Design review of a nanobody against a Granulosicoccus DUF427 protein

The target was the DUF427 domain-containing protein from Granulosicoccus.

Target sequence: MTIRMRESYRVIVADRYLSTRFIDDVVEVLWGNHVVIETDYALRLLEGDRTPVTYVPINEITGATLQVSDTAYNCRWKGAARYYDVHLSNGEVVLDGAWAYPEAPDELALLRKQIAFDTEQFSEIFTSKRGGVNEQIG

Starting nanobody sequence: EVQLVESGGGLVQPGGSLRLSCAASDYDSESARMGWYRQAPGKGREFVAAIITEQGGKYADSVKGRFTISRDNSKNTVYLQMNSLRAEDTAVYYCAAKDPDSTRGTYWGQGTQVTVSS

Predicted structure:
Amino acid sequence: MTIRMRESYRVIVADRYLSTRFIDDVVEVLWGNHVVIETDYALRLLEGDRTPVTYVPINEITGATLQVSDTAYNCRWKGAARYYDVHLSNGEVVLDGAWAYPEAPDELALLRKQIAFDTEQFSEIFTSKRGGVNEQIG
Amino acid sequence: EVQLVESGGGLVQPGGSLRLSCAASDYDSESARMGWYRQAPGKGREFVAAIITEQGGKYADSVKGRFTISRDNSKNTVYLQMNSLRAEDTAVYYCAAKDPDSTRGTYWGQGTQVTVSS
Repeated sequence: MTIRMRESYRVIVADRYLSTRFIDDVVEVLWGNHVVIETDYALRLLEGDRTPVTYVPINEITGATLQVSDTAYNCRWKGAARYYDVHLSNGEVVLDGAWAYPEAPDELALLRKQIAFDTEQFSEIFTSKRGGVNEQIG
Repeated sequence: EVQLVESGGGLVQPGGSLRLSCAASDYDSESARMGWYRQAPGKGREFVAAIITEQGGKYADSVKGRFTISRDNSKNTVYLQMNSLRAEDTAVYYCAAKDPDSTRGTYWGQGTQVTVSS
């Protein structure tokens, strides 16, 4: 049995403020009506003035297969990004639909096993709250 | 404000070719993901192609082998060479630009109409 950490962190990496905060609700990532992941272990990353990004545990994905993409990006603060093509069971492929930071610096170690989905490429991210009201967060 | 301006659309016969251009202003296109989407009447906007490296592109399966995306960094411009055009390629084509590792919305051009008619 693995105990999951739920502490929030605030760090300065080089010249940028970053913070991670666990979302207290269940988070779903959807492609249309297709559930890619449902988790209660999602992170929200705040990074300077950027729009917050939701990261979810990569090992809890059930509705898609990830294929590593050749797309390259090296973030000065988070390290080398790993992009993925997201393959759905209906044969649909979302090119570069997700990214991760498996080698994030120690200050951001919680990101190393998490992945973000690109909501502009047919990905929808919702928080599901008790009481049945969904809120779109990304 | 980021500005993307598409050009090169038009009417073409099946089997023909067109070259679309997208000029970017106030945007560092070298560090950003730039690409093309299209929207046919009554359908959603779909991915067509994107630059992934200076020499390589990603393509939707429906256009692989027929379309080629390229970049001219000296002009801050991205191109889509469209060959072997088919009726199903008829759509408004949009240039898009997106910051890496962001879920913030994509910047869009105004679109350029491509019509493939027999």

All structures and binding outcomes here were computed, with no experimental measurement behind them.

The first variant changed K to Y at position 58, in CDR2 of the binder (numbering ran sequentially along each chain). In the starting design, which served as the baseline, K58 formed a salt bridge with target D85, hydrogen-bonded to S69 and lay against L95 and D96. The predicted consequence was that binding worsened greatly. The variant could not be placed reliably on the target, probably because a neutral ring could not replace a flexible, positive side chain beside those aspartates.

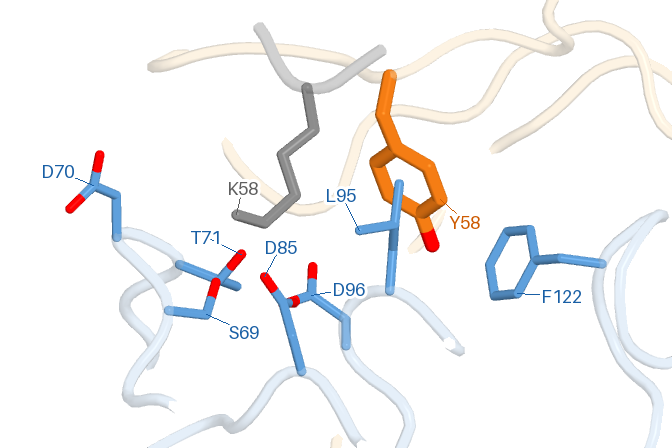
K to Y at binder position 58, with the old side chain in gray, the new one in orange and target residues, including S69, D85, L95 and D96, in blue. The close-ups each come from a single predicted structure, whose polar contacts are dashed; the text goes by what most predictions agree on, which may be fewer bonds.

A change of I to T at position 52, also in CDR2, replaced a side chain that rested on target T71. With it in place, the binder was predicted to bind about as before, and the baseline stood. Threonine still reached T71, although binder D101 lost its packing against target Y73. A smaller, more polar side chain with the same branched base apparently sufficed for this contact.

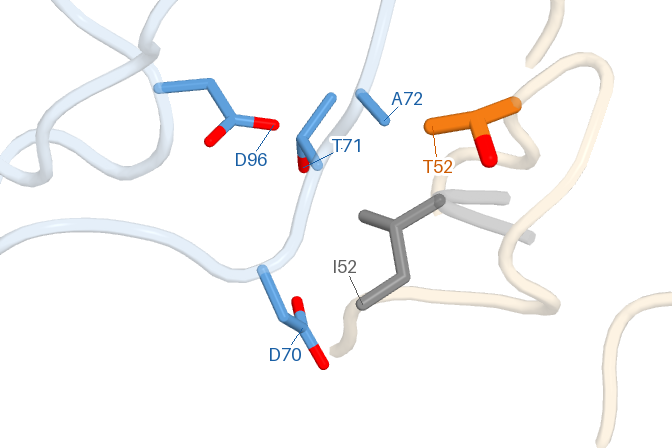
I to T at position 52, with target D70, T71, A72 and D96.

In CDR3, T to G at position 103 removed a side chain that sat against target V53 and W99. In the prediction this variant performed on par with the baseline, and it was not kept. The glycine backbone hydrogen-bonded to target T119 and to the backbone of E120, which may have made up for the lost packing.

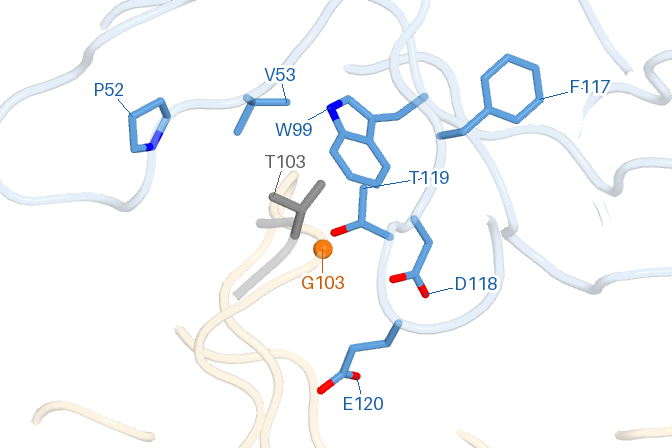
T to G at position 103, with target V53, W99, T119 and E120.

T to I at position 103 offered the same target residues, V53 and W99, a larger and wholly nonpolar side chain. Under this change, predicted binding was worse, and no dependable bound arrangement emerged. Since glycine had been tolerated, the likely problem was too little room for extra bulk.

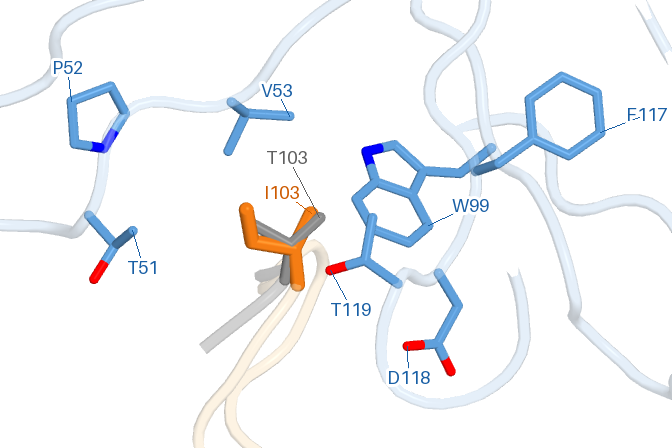
T to I at position 103, with target V53, W99, F117 and D118.

K to E at position 98 reversed the charge of a CDR3 residue that formed a salt bridge with target D118. The computed effect was a large loss of binding. No well-defined complex was obtained, but the chemistry suggested a cause: an attraction had become a repulsion, next to both D118 and E120 of the target.

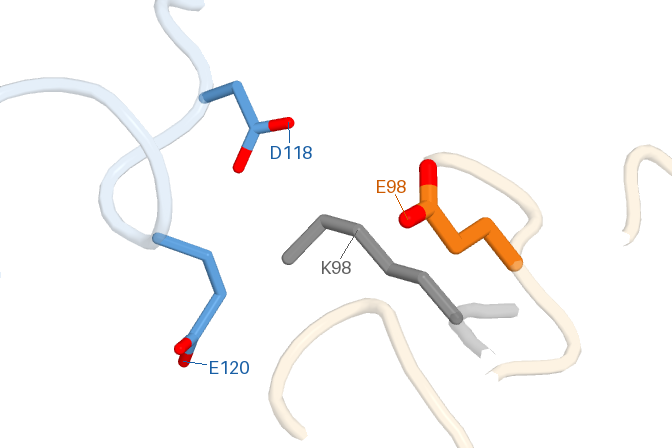
K to E at position 98, with target D118 and E120.

The next variant changed D to W at position 101 in CDR3. The aspartate formed salt bridges with target R50 and K78, a hydrogen bond to Y101, and backbone hydrogen bonds with R50 and Y83. It nestled against the target's Y73, W99 and Y101, close to the like-charged E47. With tryptophan there, the binder was predicted to bind far more loosely and had no clear position on the target. Tryptophan might have seemed suited to such aromatic surroundings, but it gave up the charge pairing and was probably too large.

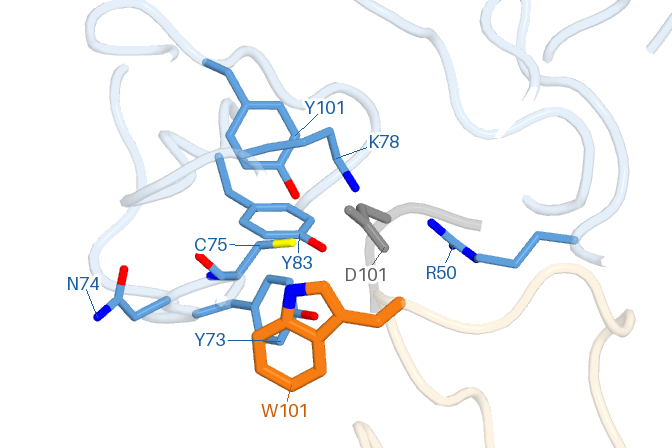
D to W at position 101, laid onto the earlier design's pose, with target R50, Y73, K78, Y83 and Y101.

P to D at position 100 altered the neighboring CDR3 residue, which leaned on target Y73 and made a backbone hydrogen bond with R50. As modelled, this variant performed far worse than the baseline, and its contacts could not be established. A carboxylate was presumably a poor partner for the tyrosine ring, since covering a charge costs favorable interactions with water.

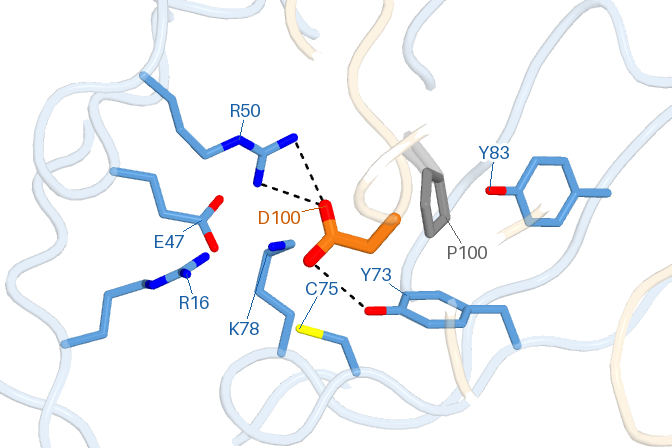
P to D at position 100, with target E47, R50, Y73, K78 and Y83.

Further along CDR3, T to D at position 106 replaced a residue that only grazed target E120. Under this change, predicted binding was far worse, with no trustworthy model of the complex. Repulsion from E120 was a plausible cause, as charges can act on each other even where side chains hardly meet.

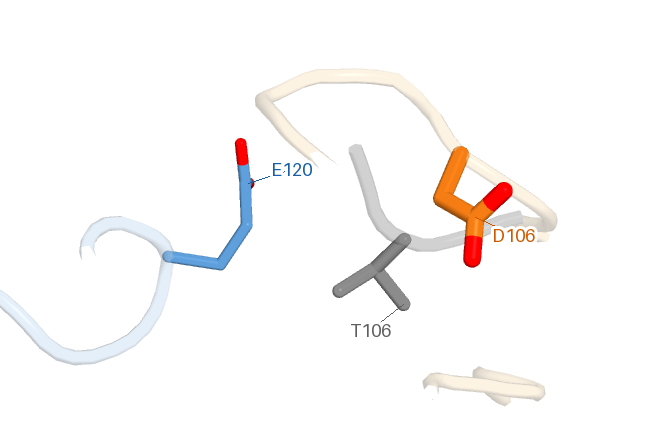
T to D at position 106, laid onto the earlier design's pose, with target E120.

D to Y at position 101 put a hydroxyl-bearing ring in place of the aspartate that paired with target R50 and K78 and hydrogen-bonded to target Y101. The consequence, as predicted, was that binding worsened sharply. The binder found no settled placement. A hydroxyl could in principle have supplied a hydrogen bond, but it was apparently no substitute for a compact negative charge.

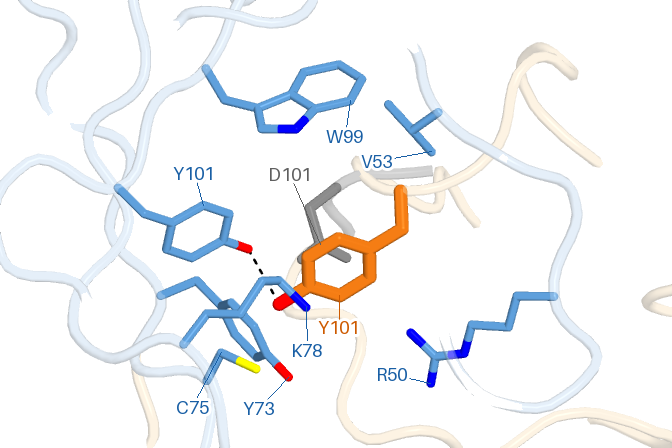
D to Y at position 101, with target R50, Y73, K78, W99 and Y101.

P to I at position 100 exchanged the proline lying on target Y73 for a branched hydrocarbon. Carrying it, the binder was expected to bind much as before, and the starting design remained the baseline. Isoleucine kept the Y73 contact and the backbone hydrogen bond with target R50, while packing was lost between binder R33 and target D96 and between binder D101 and target Y73. The loop therefore did not seem to depend on the rigidity of proline.

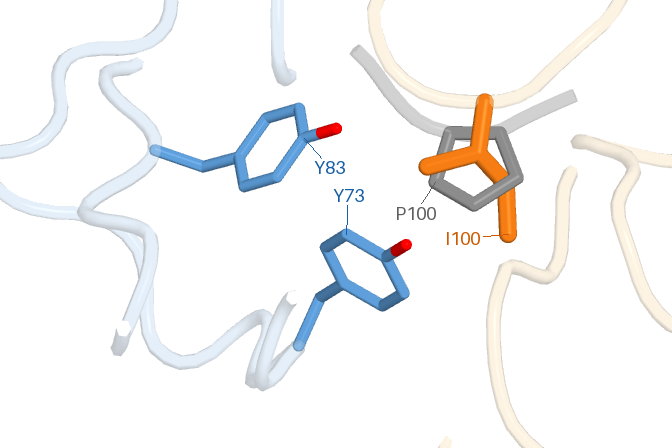
P to I at position 100, with target Y73 and Y83.

P to F at position 100 set an aromatic ring where the proline had met target Y73. This variant performed better than the baseline in the prediction and became the new baseline. Phenylalanine lay against both Y73 and Y83 of the target, although the backbone hydrogen bond from this position to R50 was gone. A broad, flat ring against the tyrosines probably more than repaid that loss.

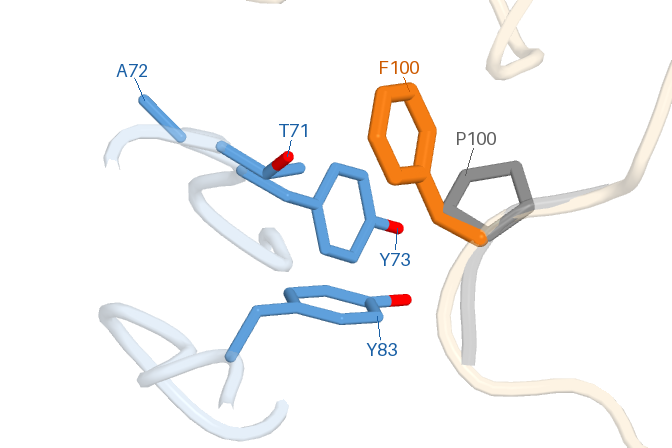
P to F at position 100, with target T71, A72, Y73 and Y83.

In the baseline carrying F100, binder T106 hydrogen-bonded to target E120 through both backbone and side chain. T to V at position 106 kept its shape but swapped the hydroxyl for a methyl group. Under this change, computed binding was worse. Valine made no lasting contact with the target, binder K98 lost a salt bridge it now had with E120, and framework residue F47 came away from target L95. The hydroxyl seemed to help hold this part of CDR3 against E120.

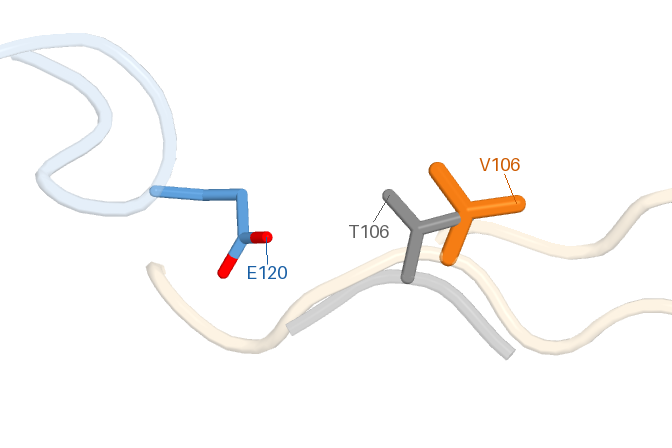
T to V at position 106, with target E120.

T to D at position 106 was then made on the F100 baseline, replacing the same hydrogen-bonding partner of target E120. The predicted result was that binding worsened. Aspartate had no consistent target contact, and the salt bridge from binder K98 to E120 again disappeared. Polarity alone was apparently not enough, since a charged aspartate side chain cannot donate a hydrogen bond to glutamate and would tend to repel it.

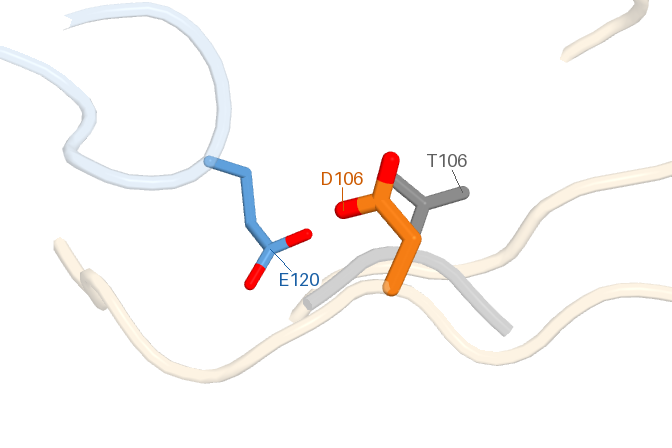
T to D at position 106, with target E120.

I to T at position 52 was also repeated on the F100 baseline, where the isoleucine touched target D70 as well as T71. With this change, the binder was predicted to bind more tightly, and the design carrying both T52 and F100 became the baseline. Threonine kept those contacts and added a hydrogen bond between its backbone and that of target A72. The smaller side chain may have let the backbones draw closer. Because the same change had been neutral alongside P100, its benefit seemed to depend on how the binder sat once F100 was present.

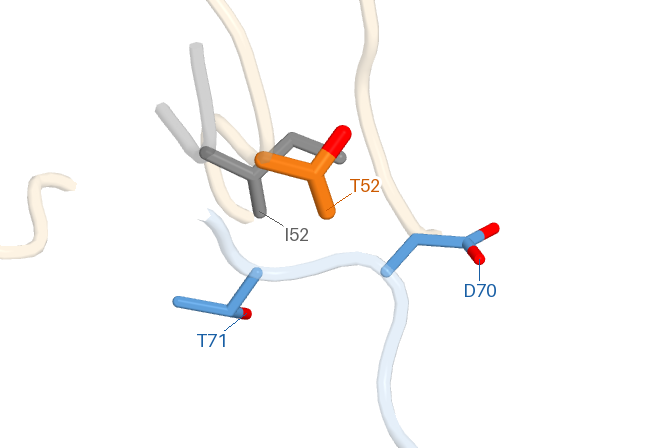
I to T at position 52, with target D70 and T71.

K to Y at position 58 was made on this baseline, in which the lysine hydrogen-bonded to target S69 and formed salt bridges with D85 and D96. Under the change, predicted binding was far worse. Tyrosine merely brushed target T71, and binder R33, F47 and T52 lost their packing against target D96, L95 and D70, respectively. New contacts from binder E54 to target N74 and from binder D101 to target Y73 did not compensate. The lysine's charge pairing probably kept its neighbors seated as well.

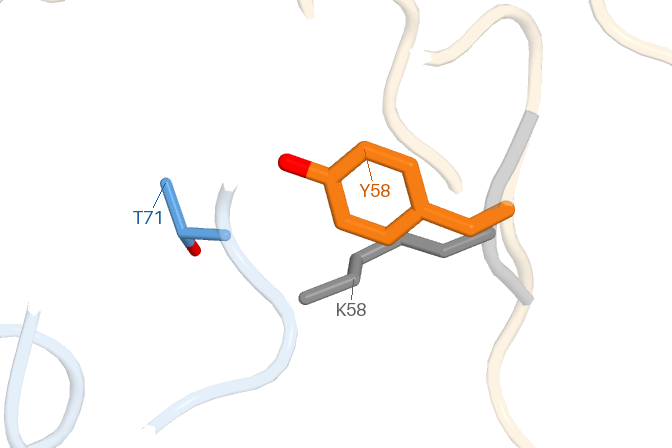
K to Y at position 58, with the old binder laid onto the new pose and target T71 shown.

D to L at position 101 substituted a nonpolar side chain of similar shape for the aspartate, which still bridged target R50 and K78 and lay against target W99 and Y101. In the prediction this variant performed far worse than the baseline and yielded no credible bound structure. Taken with tryptophan and tyrosine, leucine suggested that bulk was not the whole problem and that the site needed the carboxylate itself.

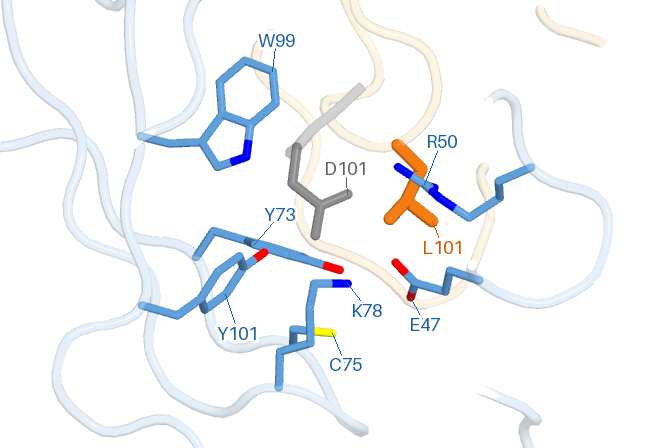
D to L at position 101, laid onto the earlier design's pose, with target E47, R50, K78, W99 and Y101.

F to L at position 100 replaced the ring lying against target Y73 and Y83 with an aliphatic side chain. Under this change, modelled binding was far worse. Leucine still touched both tyrosines, so its own contacts did not explain the size of the drop. Elsewhere, binder T52 lost its packing against target D70 and T71 and its backbone bond with A72, while binder E54, D101 and T103 gained contacts with target A72, Y73 and D118, respectively. The ring may have helped set the fit of CDR2 against that target loop, consistent with T52 helping only after F100 arrived.

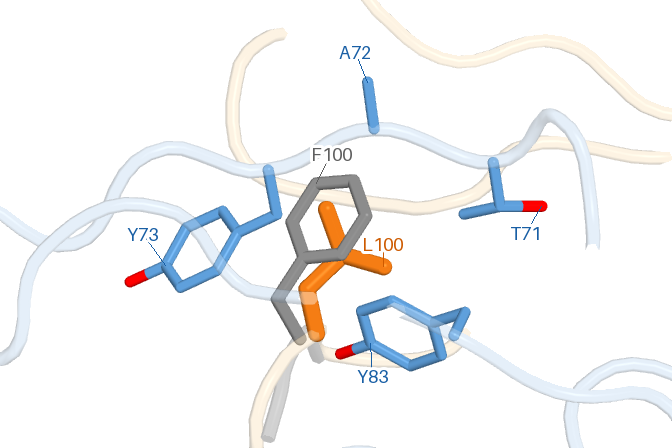
F to L at position 100, with target T71, A72, Y73 and Y83.

The best design overall carried I to T at position 52 and P to F at position 100. It was predicted to bind far better than the starting design, although confidence in its modelled interface was only moderate.

Final nanobody sequence: EVQLVESGGGLVQPGGSLRLSCAASDYDSESARMGWYRQAPGKGREFVAAITTEQGGKYADSVKGRFTISRDNSKNTVYLQMNSLRAEDTAVYYCAAKDFDSTRGTYWGQGTQVTVSS

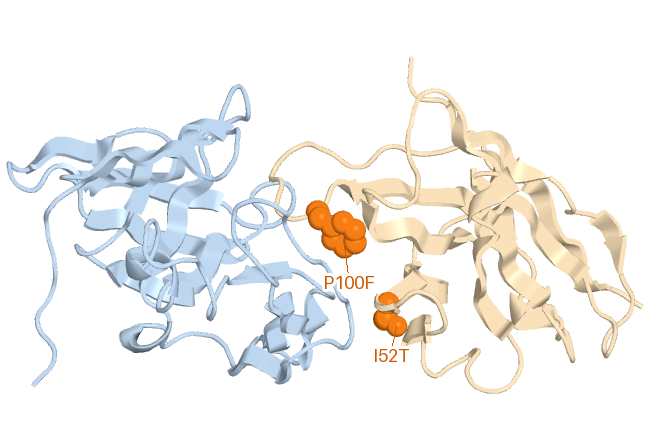
The whole final complex, with the target in pale blue, the binder in pale orange and the side chains changed from the start, T52 and F100, as orange spheres.

The predictions favored a binder that matched this target's charges: aspartate at binder position 101 for target R50 and K78, lysine at 58 for target D85 and D96, and lysine at 98 for target D118 and E120. They also favored phenylalanine at 100 against target Y73 and Y83 and, with that ring present, a small threonine at 52 beside the target loop from D70 to A72. At 106 they preferred a neutral hydroxyl facing target E120, and at 103 a small residue, either threonine or glycine. Binder R33 in CDR1 and framework F47 met target D96 and L95, respectively, but neither was varied.

The predictions weighed against aromatic or nonpolar replacements at binder position 101, tyrosine at 58, negative charge at 98, 100 or 106, added bulk at 103 and loss of the hydroxyl at 106. At position 100, hydrophobicity alone did not reproduce the predicted gain, which came only with the aromatic ring.